Biochemist: The target is the bacterial large ribosomal subunit protein bL12, with this sequence: MADLKKFAEELVNLTVKEVNELAKILKEEYGIEPAAAAVAVAAPAAADAAPAAAEKTSFDVILKNAGGQKLQIVKLVKDLTGLGLKEAKAVVDAAPGPVKEGVSKEEAENIKKTLEESGAEVELK

The starting design is a 63-residue minibinder: SYSIRELQRLAQRLFNMYERTERALRRAEAAGDRRRARRLRRRLDMLATETEITDAMIDRAAQ

Folding the sequences together gives this model.
């Protein structure tokens, strides 16, 4: 039981210095294998296209152009993909390309609208 | 604590510095300047971390 709630309270009570040191240690210990982590994150979320359904209701959000507010677009892509800043920036720099795959029409349209409000050019496929 | 607007300005500054440093890294790599490239890679890592921390502070302030 190790008191996960107690651990969370201790974590919140750490000083800023201690939080920074913990983050550094975690990055150093786990930063060596980024490709394996990226594959694992992508596979579970995107895997099931509807194989027998007559109509596909899943859509891909394609970033065509980041526009004039590139930091905002990179931040949104980071949130959408779960990647770090460097990787999310690489996705934006590689436009045109996908930033989210296999989402409902409604979700895809919301993502497209959010990106377009920040000046990006977006296409749904 | 700083306002969300002040934190957003800081994040934009850090991102701009990141992009300048990234271009400088590409130039150092093209010139074969390994010592400079190593220094610039370290600087990029630091700037990315600082930007991510600033973004986390913005997200907490918005709650």
């Amino acid at each position: 039981m190790a008191d996960l709630k107690k651990f969370a309270e201790e974590l919140v009570n750490l000083t800023v210095k201690e939080v920074n040191e913990l983050a550094k240690i975690l990055k150093e210990e786990y930063g060596i294998e980024p490709a394996a982590a990226a594959v694992a994150v992508a596979a579970p979320a995107a895997a099931d296209a509807a194989p027998a359904a007559a109509e596909k209701t899943s859509f891909d959000v394609i970033l065509k152009n980041a526009g004039g507010q590139k930091l905002q677009i990179v931040k949104l892509v980071k949130d959408l993909t779960g990647l770090g800043l460097k990787e999310a920036k690489a996705v934006v720099d590689a436009a045109p390309g996908p930033v989210k795959e296999g989402v409902s029409k409604e979700e895809a349209e919301n993502i497209k609208k959010t990106l377009e409000e920040s000046g990006a050019e977006v296409e749904l496929k | 604590s700083y306002s969300i607007r002040e934190l957003q300005r800081l994040a934009q500054r850090l991102f701009n510095m990141y992009e300048r440093t990234e271009r400088a890294l590409r130039r150092a790599e093209a010139a074969g300047d390994r010592r400079r490239a190593r220094r610039l890679r370290r600087r990029l890592d630091m700037l990315a971390t600082e930007t991510e921390i600033t973004d986390a502070m913005i997200d907490r302030a918005a709650q």

How does it sit?

Structural biologist: All structures and outcomes here are predictions, with no binding measurements behind them. On binder helix 1, Phe15 rests against the target's Lys70, Leu71, Val74 and Lys89, and Tyr18 against Lys86 and Lys89. Glu19 and Glu22 form salt bridges to Lys89, with Glu19 also reaching Lys70. On helix 2, Asp45 pairs with the target's Lys86 and Asp59 with Lys75, while Thr51 and Glu52 meet Leu85. This design is our first reference, the best so far.

Biochemist: What does alanine 56 to valine do on helix 2?

Structural biologist: The calculation has no real preference. Valine reaches the target's Ile32, where alanine had no stable partner, but the added hydrophobic contact brings no evident gain.

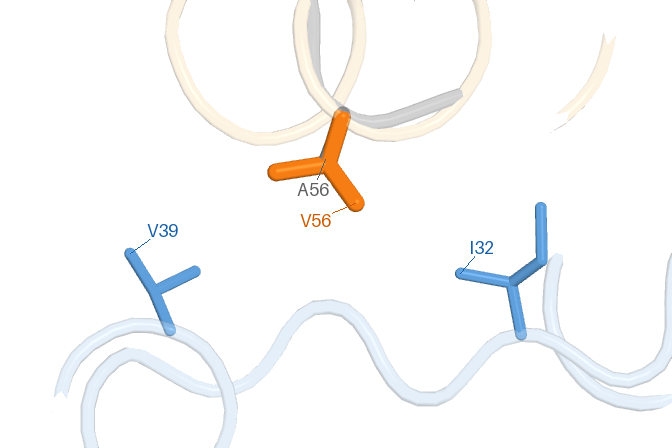
Alanine 56 to valine near target Ile32 and Val39, with the old side chain gray, the new one orange and target residues blue. Dashes in these pictures mark polar contacts in a single prediction; some don't hold up in repeat predictions, and the text doesn't count them.

Biochemist: And glutamate 19 to aspartate with alanine 48 to threonine?

Structural biologist: That candidate underperforms badly in silico. The shorter Asp19 keeps its bridge to target Lys89 but loses Lys70. Position 48 shifts from Lys86 to Leu85, and binder Glu52 loses its packing and backbone hydrogen bond with Leu85. Either mutation could be responsible.

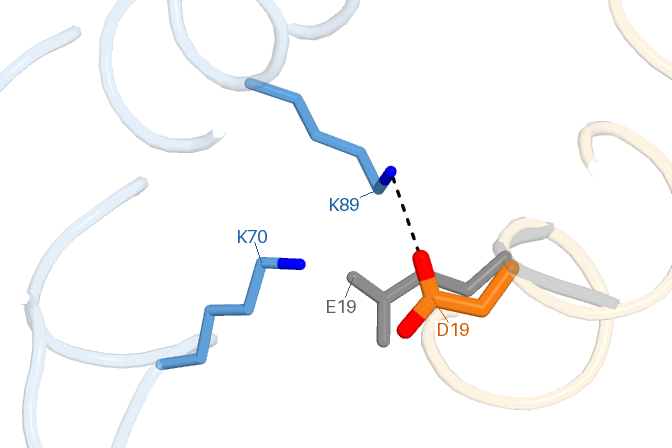
Glutamate 19 to aspartate, with target Lys70 and Lys89.

Biochemist: Aspartate 55 to valine, plus aspartate 59 to glutamate?

Structural biologist: Predicted binding is about the same. Val55 still leans on target Lys75, while Glu59 gives up that lysine's salt bridge and approaches the like-charged Asp79. A gain and a loss might be cancelling.

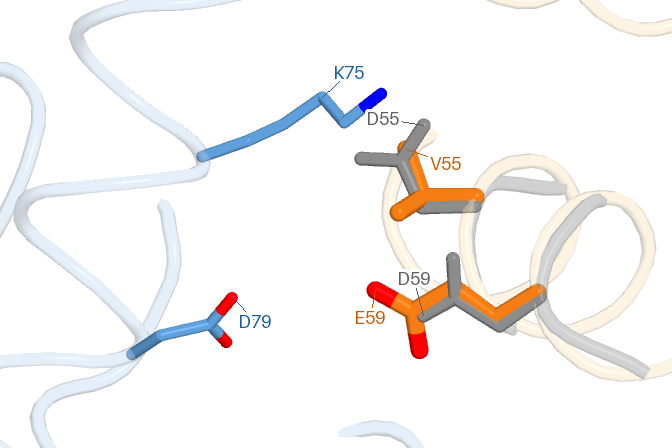
Aspartate 55 to valine and aspartate 59 to glutamate, with target Lys75 and Asp79.

Biochemist: What about tyrosine 18 to glutamate with threonine 49 to glutamate?

Structural biologist: It is heavily disfavored by the calculation, and the binder can't be placed reliably. Thr49 had no consistent contact, whereas Tyr18 lay against target Lys86 and Lys89. Lysine stems are hydrophobic, so losing the ring may matter, though Glu49 could also hurt.

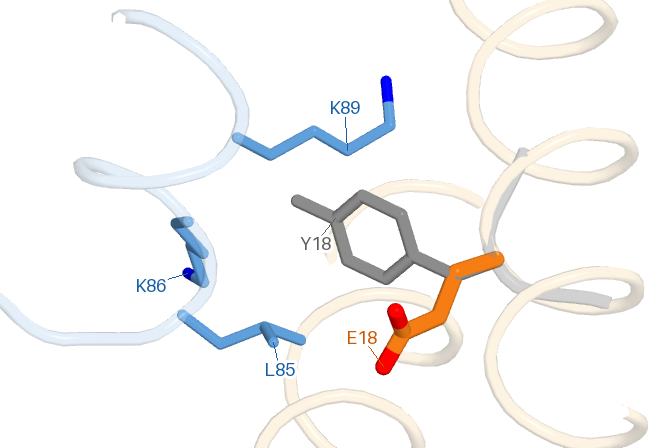
Tyrosine 18 to glutamate, with target Leu85, Lys86 and Lys89.

Biochemist: Leucine 44 to isoleucine and isoleucine 58 to lysine?

Structural biologist: The candidate ties with the reference in silico. Ile44 picks up target Lys86. Lys58 puts positive charge near Lys75, which isoleucine only grazed, but binder Asp55 gains a bridge to that lysine, perhaps compensating.

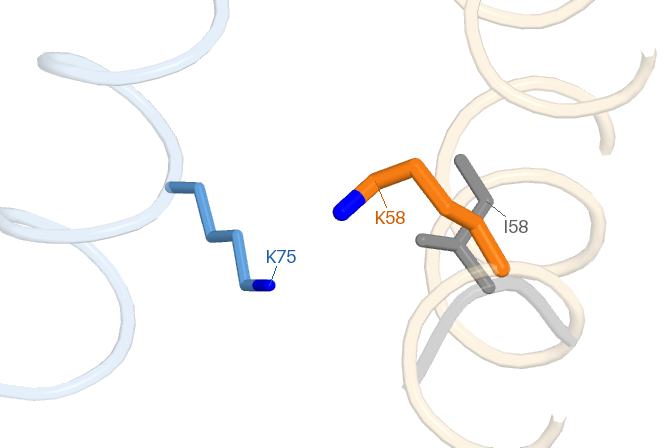
Isoleucine 58 to lysine, beside target Lys75.

Biochemist: How does phenylalanine 15 to tyrosine fare with leucine 44 to glutamate?

Structural biologist: We expect a weaker binder. Tyr15 keeps target Leu71 and Lys89 but loses Lys70 and Val74. Glu44 gains a bridge to Lys86, while binder Glu19 loses its bridge to Lys89. The hydroxyl may suit this hydrophobic patch poorly, although it isn't tested alone.

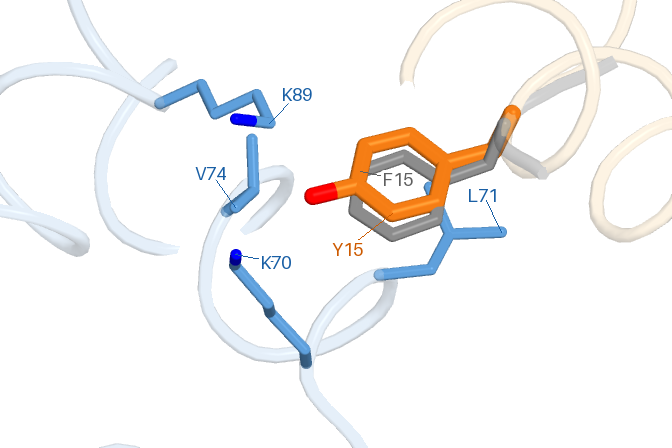
Phenylalanine 15 to tyrosine, among target Lys70, Leu71, Val74 and Lys89.

Biochemist: Near the binder's ends, serine 3 to threonine and alanine 62 to glutamate?

Structural biologist: The prediction hardly moves. Neither position holds the target before or after, although binder Glu52 gains contact with target Pro34.

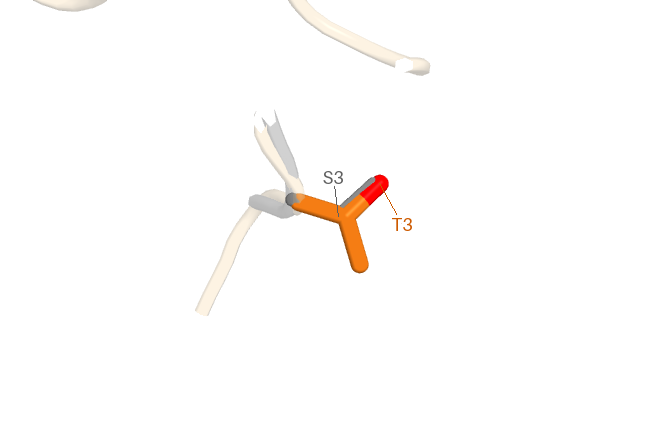
Serine 3 to threonine, with no target residue close enough to draw.

Biochemist: Glutamate 19 to arginine, together with aspartate 45 to valine?

Structural biologist: This should be a far weaker binder by prediction, and its position on the target is uncertain. The two acids bridged target Lys70, Lys86 and Lys89. Removing both and adding a positive charge probably spoils the match to that basic surface.

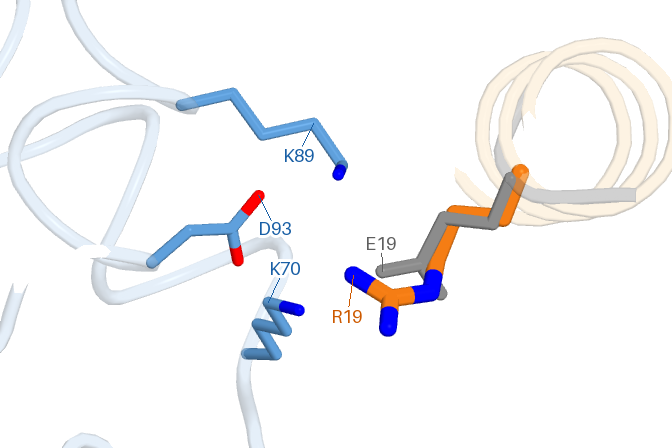
Glutamate 19 to arginine, with target Lys70, Lys89 and Asp93.

Biochemist: Alanine 11 to serine with aspartate 45 to glutamate?

Structural biologist: The calculation disfavors it. Position 11 only brushes target Leu71 either way. Glu45 retains the charge but loses the bridge to Lys86, and binder Ala48 loses that lysine too. Side-chain length may matter at 45, though serine could contribute.

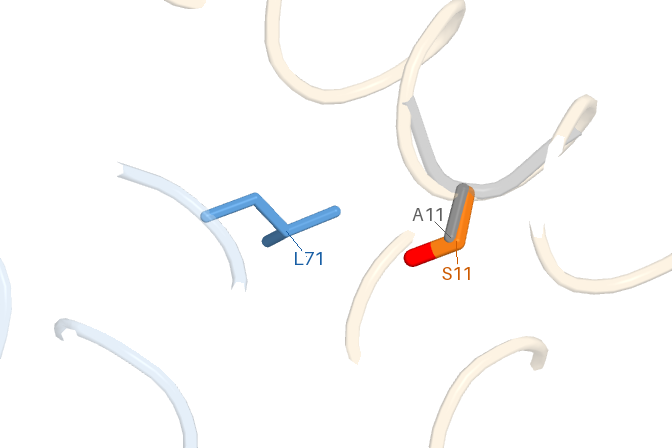
Alanine 11 to serine, near target Leu71.

Biochemist: Arginine 34 to leucine and threonine 51 to isoleucine?

Structural biologist: This candidate outperforms the reference in silico and replaces it, so both mutations carry forward. Position 34 has no lasting target contact in either form. Ile51 meets target Leu85 as threonine did, plausibly a better match without the hydroxyl, and binder Asp55 gains a bridge to Lys75. The credit can't be divided.

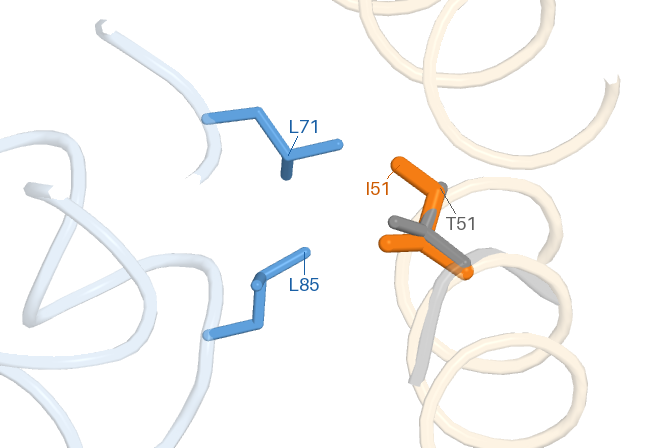
Threonine 51 to isoleucine, with target Leu71 and Leu85.

Biochemist: Then tyrosine 2 to alanine with aspartate 55 to isoleucine?

Structural biologist: It is favored by the calculation and becomes the reference. Ile55 gives up the salt bridge but stays against target Lys75, perhaps suiting its hydrocarbon stem. Binder position 2 releases the target's Ala2, Leu4 and Phe7, while binder Glu6 and Met57 take up Leu4 and Phe7, respectively. Either mutation may drive the gain.

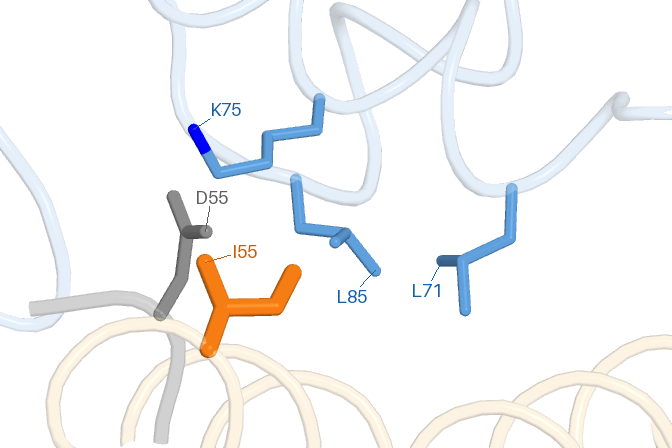
Aspartate 55 to isoleucine, with target Leu71, Lys75 and Leu85.

Biochemist: Arginine 13 to phenylalanine and methionine 46 to phenylalanine?

Structural biologist: They make little difference in silico. Phe13 settles on target Ala8, which arginine scarcely reached, and Phe46 trades Thr15 and Val16 for Leu11 and Val19. Binder Glu52 and Met57 lose contacts, possibly offsetting any benefit.

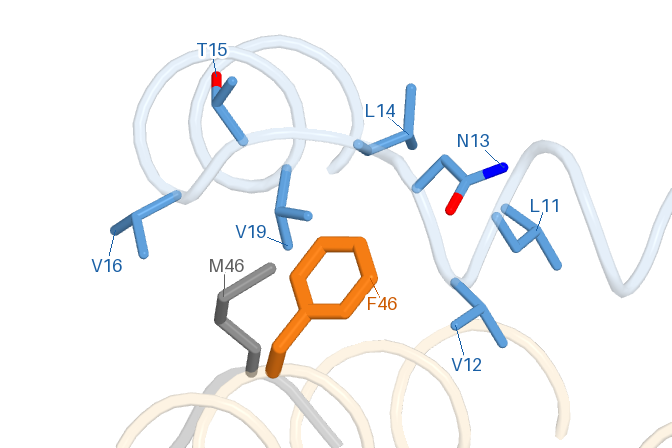
Methionine 46 to phenylalanine, near target Leu11, Thr15, Val16 and Val19.

Biochemist: On helix 1, leucine 7 to isoleucine with leucine 14 to valine?

Structural biologist: The pair underperforms in silico. Position 7 loses target Leu4, and position 14 its light touch on Leu11 and Val12. Both replacements branch near the backbone, which helices tend to tolerate less well.

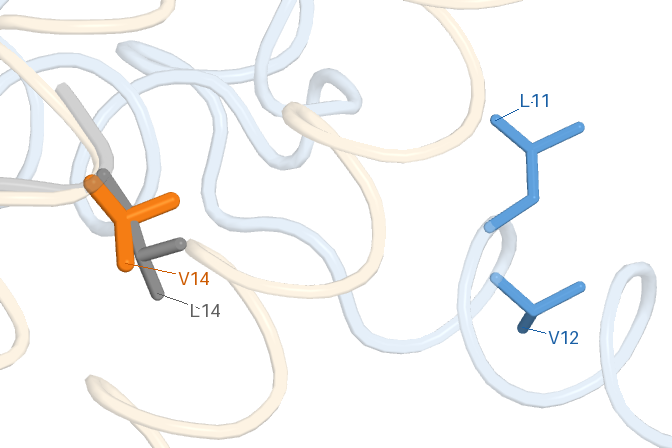
Leucine 14 to valine, near target Leu11 and Val12.

Biochemist: What about isoleucine 55 to phenylalanine alone?

Structural biologist: It is expected to be a stronger binder, and becomes the reference. Isoleucine touched only target Lys75; the ring also reaches Leu71, Lys78 and Leu85. It seems to suit this patch of leucines and lysine stems, and here the mutation itself earns the credit.

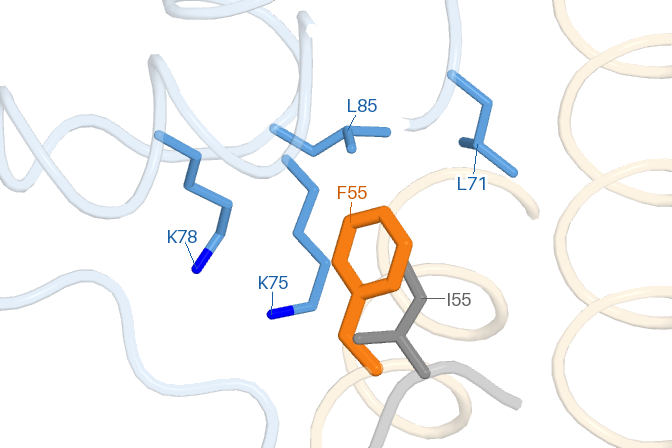
Isoleucine 55 to phenylalanine, among target Leu71, Lys75, Lys78 and Leu85.

Biochemist: Serine 3 to glutamate with phenylalanine 55 to leucine?

Structural biologist: The calculation rates it about level, so Phe55 stays. Position 3 touches target Leu4 in both forms, while Leu55 retains only Lys75. The contacts don't explain the tie: Glu3 may compensate, or the ring may be dispensable.

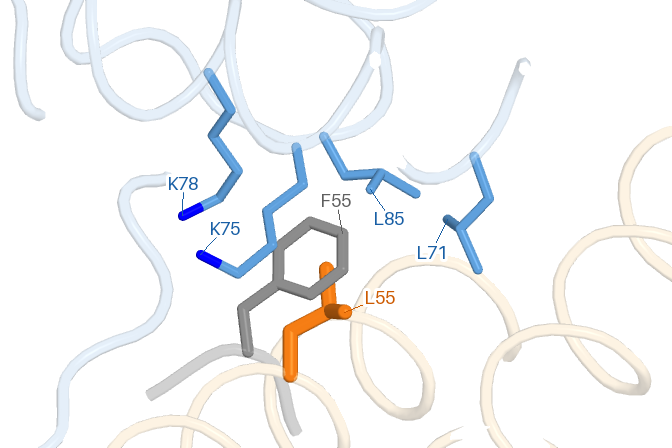
Phenylalanine 55 to leucine, with target Leu71, Lys75, Lys78 and Leu85.

Biochemist: Glutamate 6 to serine and leucine 10 to methionine?

Structural biologist: Expected binding is essentially unchanged. Position 6 lets go of target Leu4 and Lys5, and position 10 of Ala8 and Leu11, suggesting those contacts contribute little.

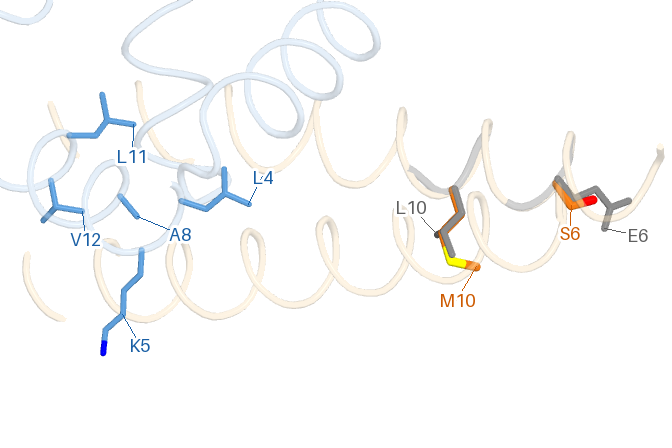
Glutamate 6 to serine and leucine 10 to methionine, near target Leu4, Lys5, Ala8 and Leu11.

Biochemist: And leucine 14 to proline?

Structural biologist: The predicted binder is weaker. A faint contact with target Leu11 disappears, and binder Met57 loses Phe7. Proline lacks the backbone hydrogen that a helix needs, so, as with valine here, the cost may lie in helix stability.

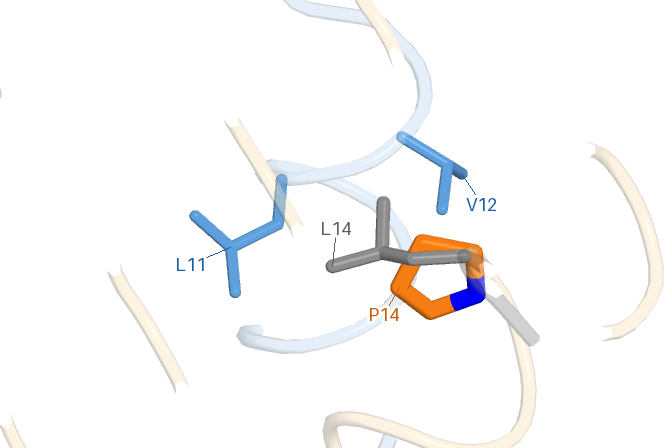
Leucine 14 to proline, near target Leu11 and Val12.

Biochemist: Which design comes out best overall?

Structural biologist: The one carrying Ala2, Leu34, Ile51 and Phe55. It far outperforms the start in silico, with a confidently predicted interface: SASIRELQRLAQRLFNMYERTERALRRAEAAGDLRRARRLRRRLDMLATEIEITFAMIDRAAQ

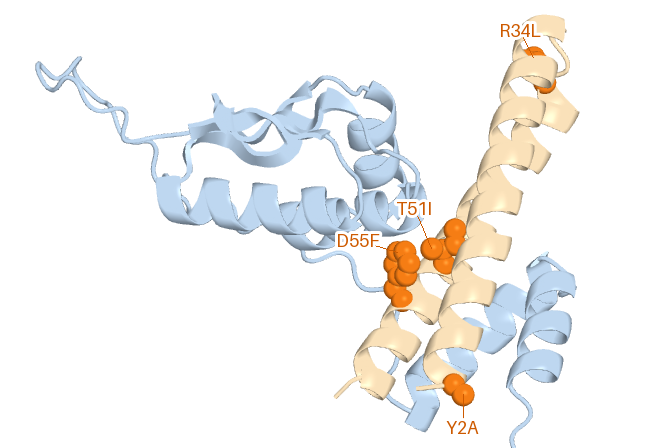
The final complex, with the target pale blue, the binder pale orange and side chains that differ from the start as orange spheres.

Biochemist: So what does this target want from a binder?

Structural biologist: The predictions favor hydrophobic side chains against its leucines and lysine stems, with acids placed to meet the lysine tips. On the binder, that means Phe15 at target Leu71 and Val74, Tyr18 along Lys86 and Lys89, Ile51 on Leu85, and phenylalanine, or possibly leucine, at 55 by Lys75. Glu19 and Asp45 supply salt bridges, and Glu52 a hydrogen bond to the backbone of Leu85.

The calculations disfavor candidates that resize or remove those acids at 19 and 45, make 15 or 18 more polar, or put proline or valine at 14. Most of that evidence comes from paired mutations, so individual roles remain inferences. Extra contacts with target Ala8 or Ile32 bring no clear predicted gain.